# Side-chain replacements in a minibinder against an Archangium amidohydrolase family protein

Target, an amidohydrolase family protein from Archangium: MKSCNNTAWKFLSEADVFSGSELLAGGVERSHAHALSGVQNAYIVDLRSPGHGVTYEEVLTTIKEHVRGKSAGDWVFFVNFAPSLLGFVPGVGLRRLGFEQLDRISTTVNIVVESASGHGAYANSTAFASVGVTAATPAPPNSSYEVDADGELTGVMLEPPSFGPFLKHKPKDMVGRAPYGSSPTVLV

Starting binder: MDEFARELERFFESFPDPEDLEELAEAIRRLSIAAYDNGDYETLDALTYIEERLYFYLYRLRNQ

Folding the sequences together gives this model.
């Protein structure tokens, strides 16, 4: 039961659920790059905590810290976000990660947060504008751009085809993700 | 839409009271904590996927 047979696990993992064997560096890594003339920089920050005690507020603080000092038009990708930090919290209400939260951090630096599940992503309004996705943009098949009651984008995306255009700005992980996260390089 | 994702949505739709789905989400959160503490990352990943889709569904339901 626990160490599920291949059939049972395969059924659940058809959703591209990120396995525990991908927990390489645990915790948040600082990244930085120095922009060369006219080049937009791109950064990757790993949100996977080595312990289960990271709070929603701590994640937002981490995002703010890594966005601080970046230049307008830069891209910062936060990977391995735990969606269990969202949803309903008794006494507090619904916790969200979309334009309302991320635009408070920056409206000039492109922020993309990728779920550890591989099936969700969250971005600020400037990131959406940068890739040209609007409320009128039809989502690719089997994917969604979330909208509110007024039909406006919220910054929440479900399934890879919807956030693929955002991930094109992500620095490439060459082989096995091993050393890239320790010292990202600006590509000219 | 993915077949598994469609089955999950049908399952969520079978709950007549959204409050029951909120209780399900809290139960999944508690199970994910236990899975992480036990080093059962395969279970954690599956629970994470289900929970994320449930939050997406609940938001859509409340913003009709």
């Amino acid at each position: 039961m626990k160490s599920c047979n291949n059939t049972a696990w395969k059924f659940l993992s058809e959703a591209d659920v990120f396995s525990g064997s991908e927990l390489l560096a645990g915790g948040v890594e600082r990244s930085h790059a120095h922009a060369l003339s006219g080049v937009q920089n791109a950064y990757i920050v790993d949100l996977r905590s080595p312990g289960h005690g990271v709070t929603y507020e701590e994640v937002l603080t981490t995002i703010k810290e890594h966005v601080r000092g970046k230049s307008a038009g830069d891209w910062v990708f936060f990977v391995n976000f735990a969606p269990s930090l969202l949803g309903f919290v008794p006494g507090v209400g619904l916790r969200r990660l979309g334009f309302e939260q991320l635009d408070r951090i920056s409206t000039t630096v492109n922020i993309v947060v990728e779920s550890a599940s591989g099936h969700g992503a969250y971005a600020n309004s400037t990131a959406f504008a940068s890739v040209g996705v609007t409320a009128a943009t039809p989502a690719p098949p089997n994917s969604s751009y979330e909208v509110d009651a007024d039909g406006e984008l919220t910054g929440v995306m479900l399934e890879p085809p919807s956030f693929g255009p955002f991930l094109k700005h992500k620095p490439k992980d060459m082989v096995g993700r091993a050393p890239y996260g320790s010292s990202p390089t600006v590509l000219v | 839409m993915d077949e598994f994702a469609r089955e999950l949505e049908r399952f969520f739709e079978s709950f007549p009271d959204p409050e029951d789905l909120e209780e399900l989400a809290e139960a999944i959160r508690r199970l994910s904590i236990a899975a992480y503490d036990n080093g059962d990352y395969e279970t954690l990943d599956a629970l994470t996927y289900i929970e994320e889709r449930l939050y997406f569904y609940l938001y859509r339901l409340r913003n009709q």

All structures and outcomes below were predicted computationally, and none was checked by experiment.

## Helix 3 opposite target P83

E52W with Y55T, placed in the starting binder (the first incumbent), shifted predicted binding very unfavorably. Binder E52 had rested against target P83 and hydrogen-bonded to S115, S117 and Y122, while binder Y55 met target G87. The candidate could not be placed reliably. Tryptophan probably cannot substitute for a carboxylate among these hydroxyls, although Y55T may also have contributed.

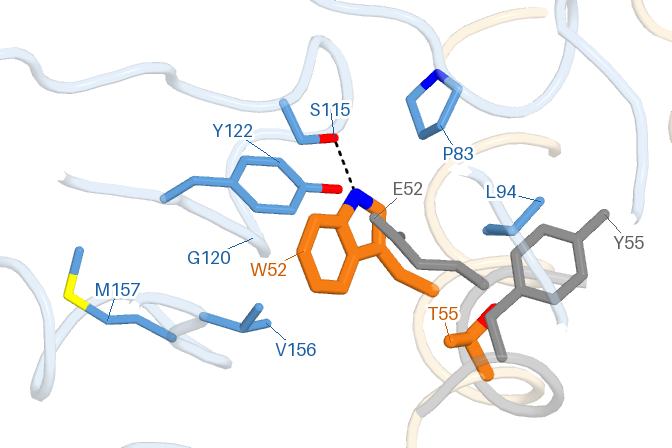
E52W and Y55T near target P83, L94, S115 and Y122, with old side chains gray, new ones orange and target residues blue. Only one of the repeated predictions is pictured each time, with dashes for its possible hydrogen bonds; the description keeps to bonds found in a majority of the models.

E22L with T48M produced much looser predicted binding than the incumbent. Binder position 22 lost target F88. The longer side chain at 48 exchanged target P83 for A82 and A116 while keeping S117. The binder moved, its Y36 reaching target P50 and Y180 and its E52 leaving P83, which suggests that methionine crowded the site.

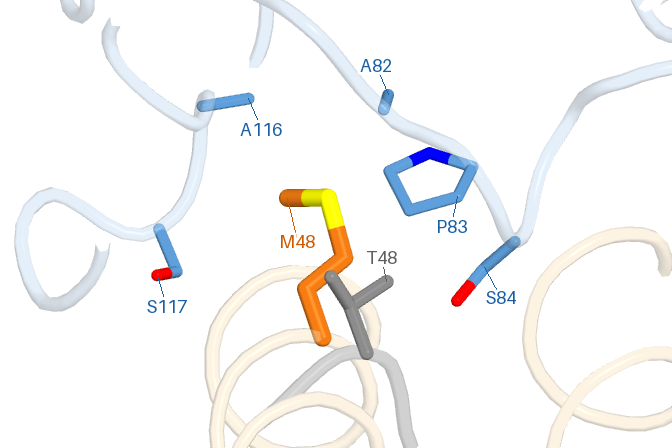
T48M among target A82, P83, S84, A116 and S117.

## The junction of helices 2 and 3

Owing to T43M and D45S, the modelled complex weakened. Neither original residue had touched the target consistently. In a shifted arrangement, binder M43 met target F11 and binder S45 hydrogen-bonded to the backbone of target A116. These gains do not explain the decline.

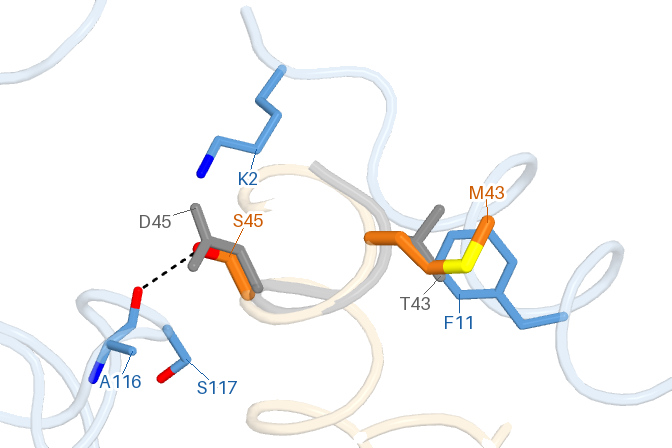
D45S and T43M near target F11, A116 and S117, with the old binder laid onto the new pose.

The E42V and D45S candidate was also predicted to bind worse. Binder position 42 lost its faint contact with target W9, S45 again bonded to the target's A116 backbone, and the binder moved.

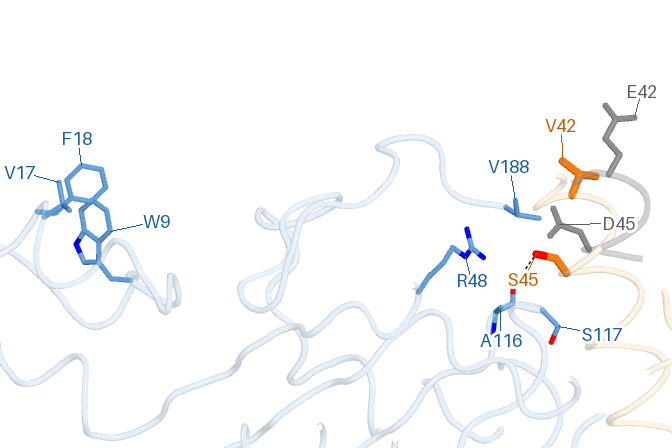
D45S and E42V near target W9, R48, A116 and S117.

Y36H with D45S shifted predicted binding unfavorably. Binder H36 reached target L85, where tyrosine had made no lasting contact, and the bond to target A116 recurred. Every candidate carrying D45S had declined, perhaps because it removed a negative charge near target R48, but it was never tested alone.

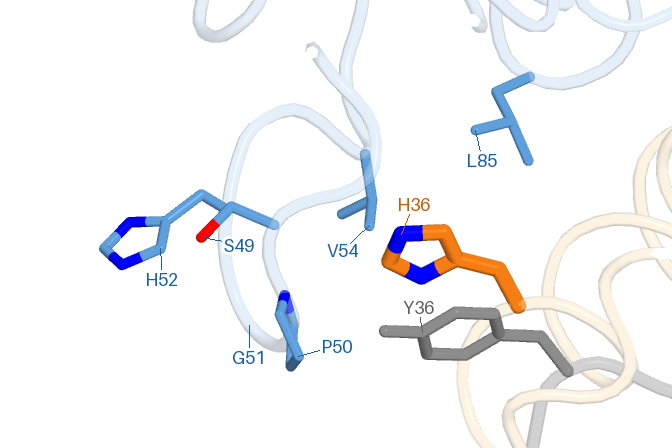
Y36H near target P50, H52, V54 and L85.

## Along helix 3

E52K with L58F produced far looser computed binding. No dependable binding arrangement emerged. Binder L58 had made no consistent target contact, so the likelier cause was lysine, which cannot accept the hydrogen bonds that target S115, S117 and Y122 probably donated to glutamate.

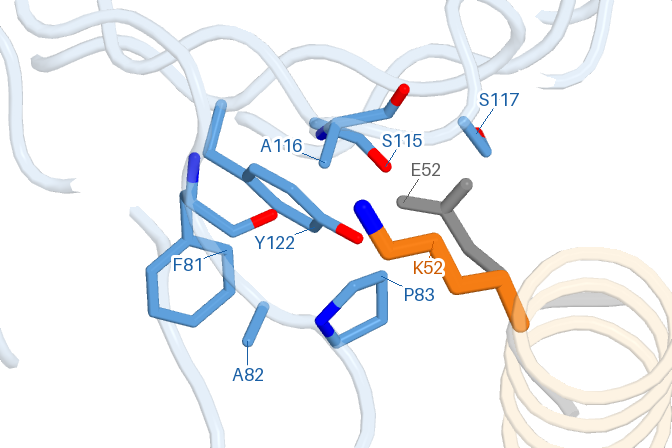
E52K near target P83, S115, S117 and Y122, with the variant laid onto the earlier design's pose.

Owing to E42Y and F56L, the predicted complex weakened greatly. Binder Y42 lost the marginal contact with target W9. At binder position 56, leucine kept target E146 and L158 but lost S144. The binder moved and its R53 left target L158. Either replacement could have been responsible.

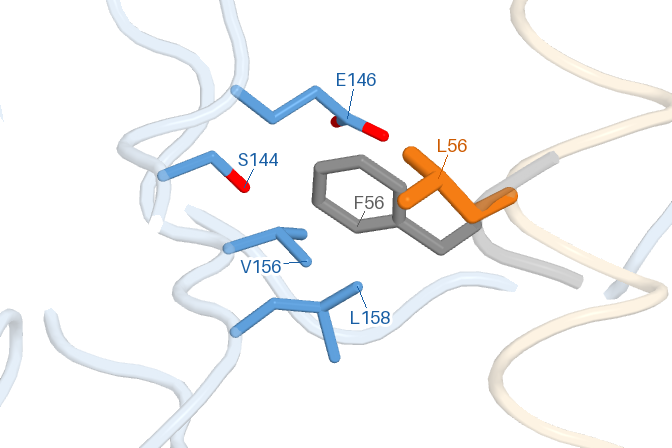
F56L beside target S144, E146, V156 and L158.

The Y41F and Y55Q candidate was predicted to bind better and became the incumbent. Binder F41 lay against target R48, which tyrosine had not engaged steadily, and position 55 moved from target G87 to L94. An aromatic face can suit arginine, and glutamine's methylenes can cover leucine, so both may have helped.

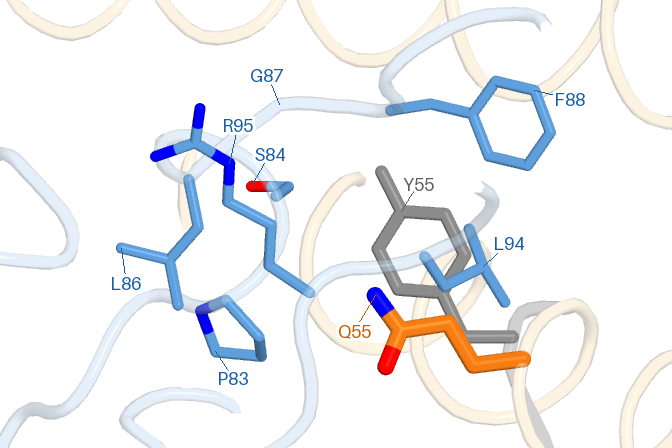
Y55Q near target L86, G87, F88, L94 and R95.

## Around the target's 82–88 segment

E22T with E51M shifted predicted binding favorably, and both were carried forward. The binder moved, but position 22 still met target F88 and position 51 still met target S84. Removing charges from contacts with uncharged residues may have lowered the cost of burying them.

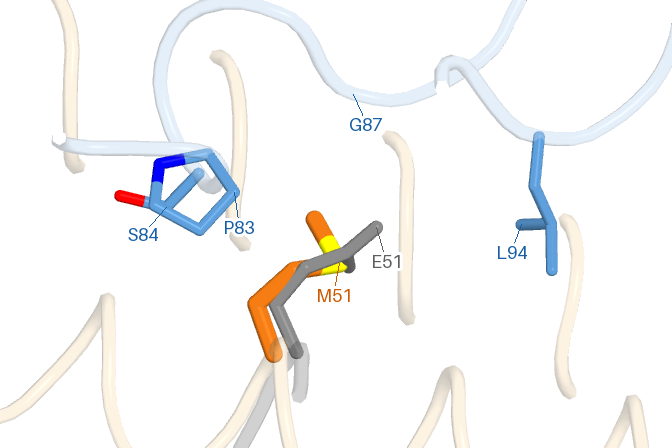
E51M near target P83, S84, G87 and L94.

E26L with Y36F produced about equivalent predicted binding and was not retained. Despite some movement, binder position 26 still only grazed target F88. Binder Y36 by now rested on target V54 and L85, and phenylalanine did the same, suggesting that this nonpolar patch did not need the hydroxyl.

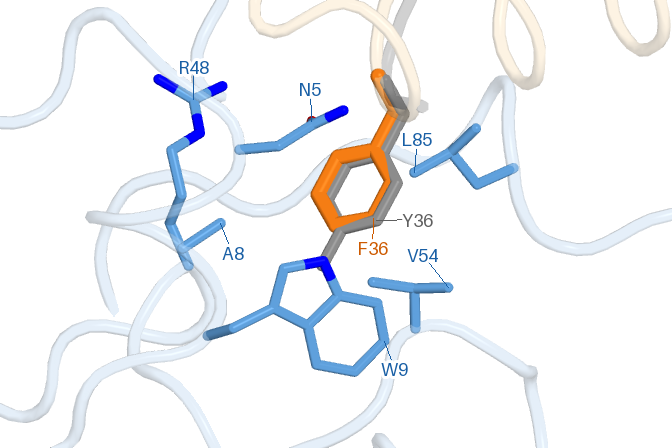
Y36F near target W9, R48, V54 and L85.

Owing to R29Q and T48M, the modelled complex weakened sharply. Binder Q29 kept arginine's hydrogen bond to the target's L85 backbone and added one to the F88 backbone, but no longer nestled against L85 and G87. Binder M48 gained target A82 and A116 but lost S117 and the hydrogen bond that T48 now made to S84. Binder L44 also left target A82. Methionine again appeared too long, although its effect was not isolated.

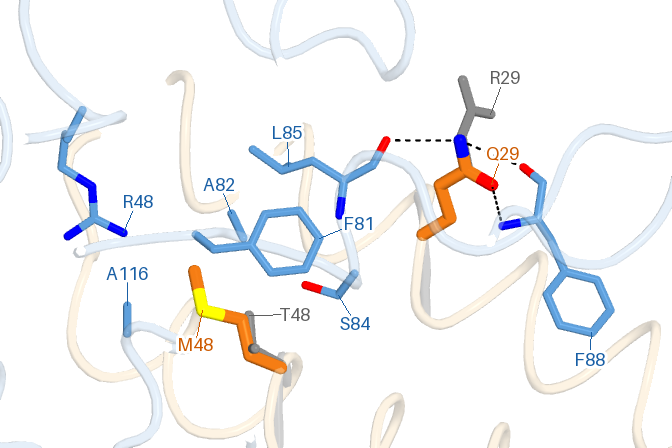
T48M and R29Q near target A82, S84, L85, F88 and A116, with the old binder laid onto the new pose.

The L44R and Q55T candidate was expected to bind far worse. It could not be positioned with confidence. Arginine put a charge where binder L44 had covered nonpolar target A82 and L85. Threonine, shorter than glutamine and less favorable in helices, may have been unable to reach target L94.

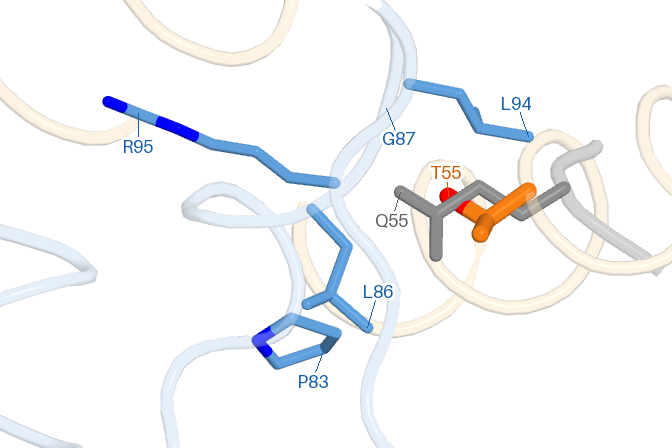
Q55T near target P83, G87, L94 and R95.

## The face opposite target S115–Y122 and L158

F4H with E52A shifted predicted binding very unfavorably. Binder position 4 lost target M1, while A52 lost P83 and all of glutamate's hydrogen bonds, only brushing target Y122. The binder moved, and its F56 traded target S144 and E146 for V156. New contacts from binder T48 to target A82 and from binder R62 to the target's V92 backbone did not compensate. Large, basic and small replacements for E52 had all accompanied steep declines, implicating its carboxylate.

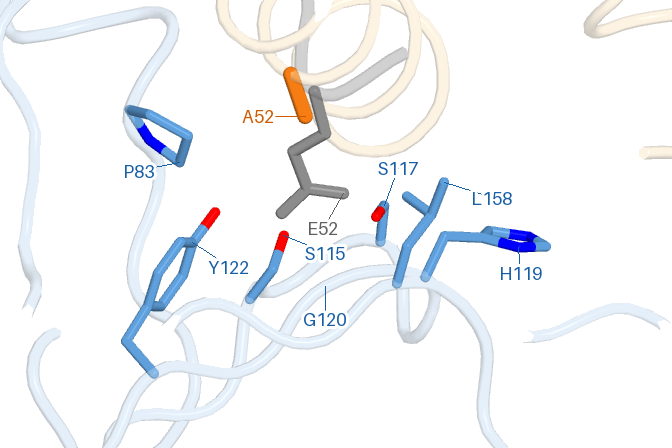
E52A among target P83, S115, S117, G120 and Y122.

T48S with F56V produced tighter predicted binding, and this candidate became the incumbent. Binder S48 kept target P83 and the S84 hydrogen bond but released S117, while binder V56 retained only target L158. As the binder resettled, its S32 met target L85 and its E52 gained a hydrogen bond to the target's G120 backbone. Smaller side chains may have allowed a closer fit, although the earlier F56L candidate suggests that shrinking position 56 was not enough in itself.

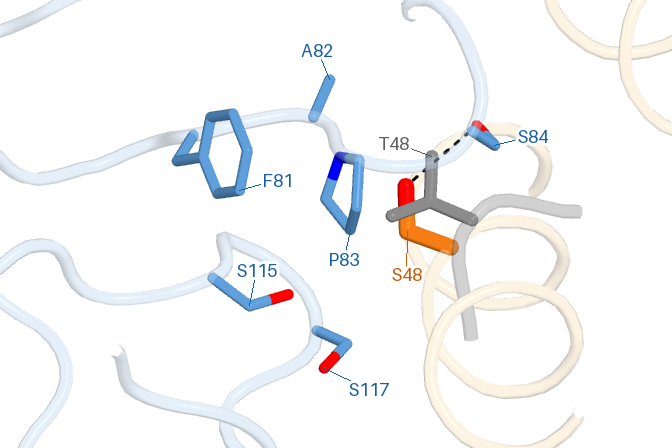
T48S near target A82, P83, S84, S115 and S117.

With S48V and Y49Q, the predicted complex stayed about as strong as before, and the incumbent was kept. Binder V48 lost the hydrogen bond to target S84 but touched A82 and S117 as well as P83, while binder L44 left A82. Binder Q49 preserved tyrosine's contact with target H119. Compact size at 48 therefore seemed to matter more than a hydroxyl.

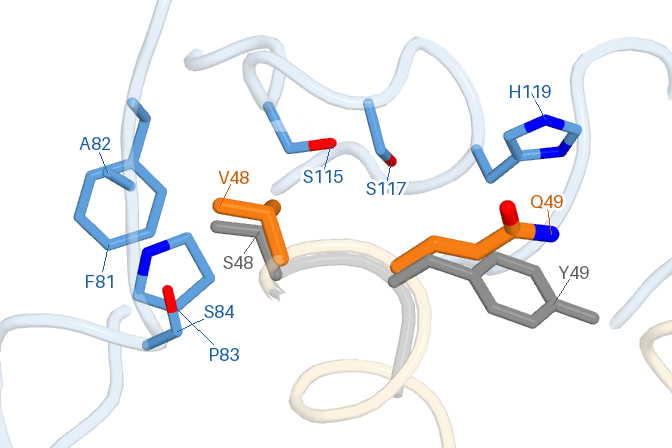
S48V and Y49Q near target A82, P83, S84, S117 and H119.

The Y49S and L54K candidate was predicted to bind much worse. Binder S49 only skimmed target S117 and H119, and position 54 had no stable target contact before or after. The binder moved, bringing its E52 and R53 against target H119 and its Y59 to the target's V147 backbone. Binder D2, R53 and Y59 lost target N142, L158 and R96, respectively. Serine may have been too short to cover H119, or lysine may have disturbed the binder's own fold.

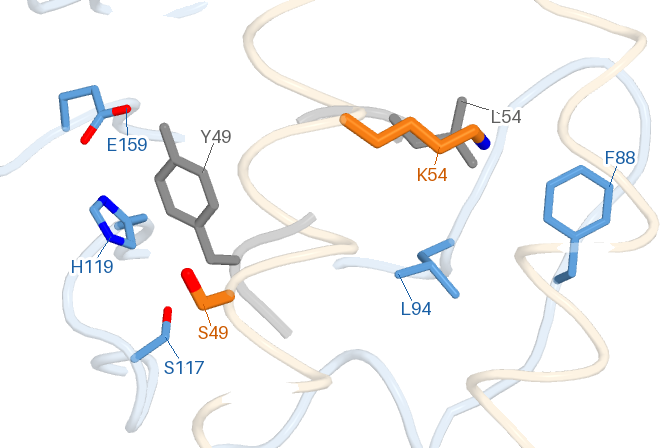
Y49S and L54K near target F88, L94, S117, H119 and E159.

## The complete interface

The best design carried E22T, Y41F, T48S, E51M, Y55Q and F56V. It had a confidently modelled interface and was predicted to bind far better than the start.

Final binder: MDEFARELERFFESFPDPEDLTELAEAIRRLSIAAYDNGDFETLDALSYIMERLQVYLYRLRNQ

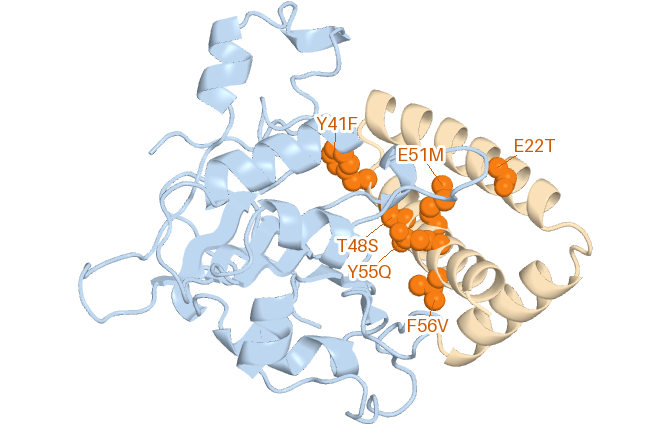
The final complex, with the target pale blue, the binder pale orange and side chains differing from the start as orange spheres.

Because replacements came in pairs, preferences at single positions are inferences. The predictions most clearly favor glutamate at binder position 52, hydrogen-bonded to target S115, S117, Y122 and the G120 backbone. They also favor a compact residue at 48 beside target P83, and one long enough at 49 to cover target H119, such as tyrosine or glutamine.

Elsewhere, they favor nonpolar binder side chains at 36 (aromatic, on target V54 and L85), 44 (leucine, on A82 and L85) and 56 (valine, on L158). Uncharged T22, M51 and Q55 suited target F88, S84 and L94, and binder R29 is best retained beside target G87. Target R48 was served by binder F41 and a salt bridge from D45. Binder R53, paired with target E159, and Y59, against target R96, E146, D148 and T154, also carried the interface but were never varied.

The predictions argue against replacing binder E52, and against methionine at 48, threonine at 55 or serine at 45. Less certainly, they disfavor replacing E42, shortening 49 to serine, or placing a positive charge at 44 or 54.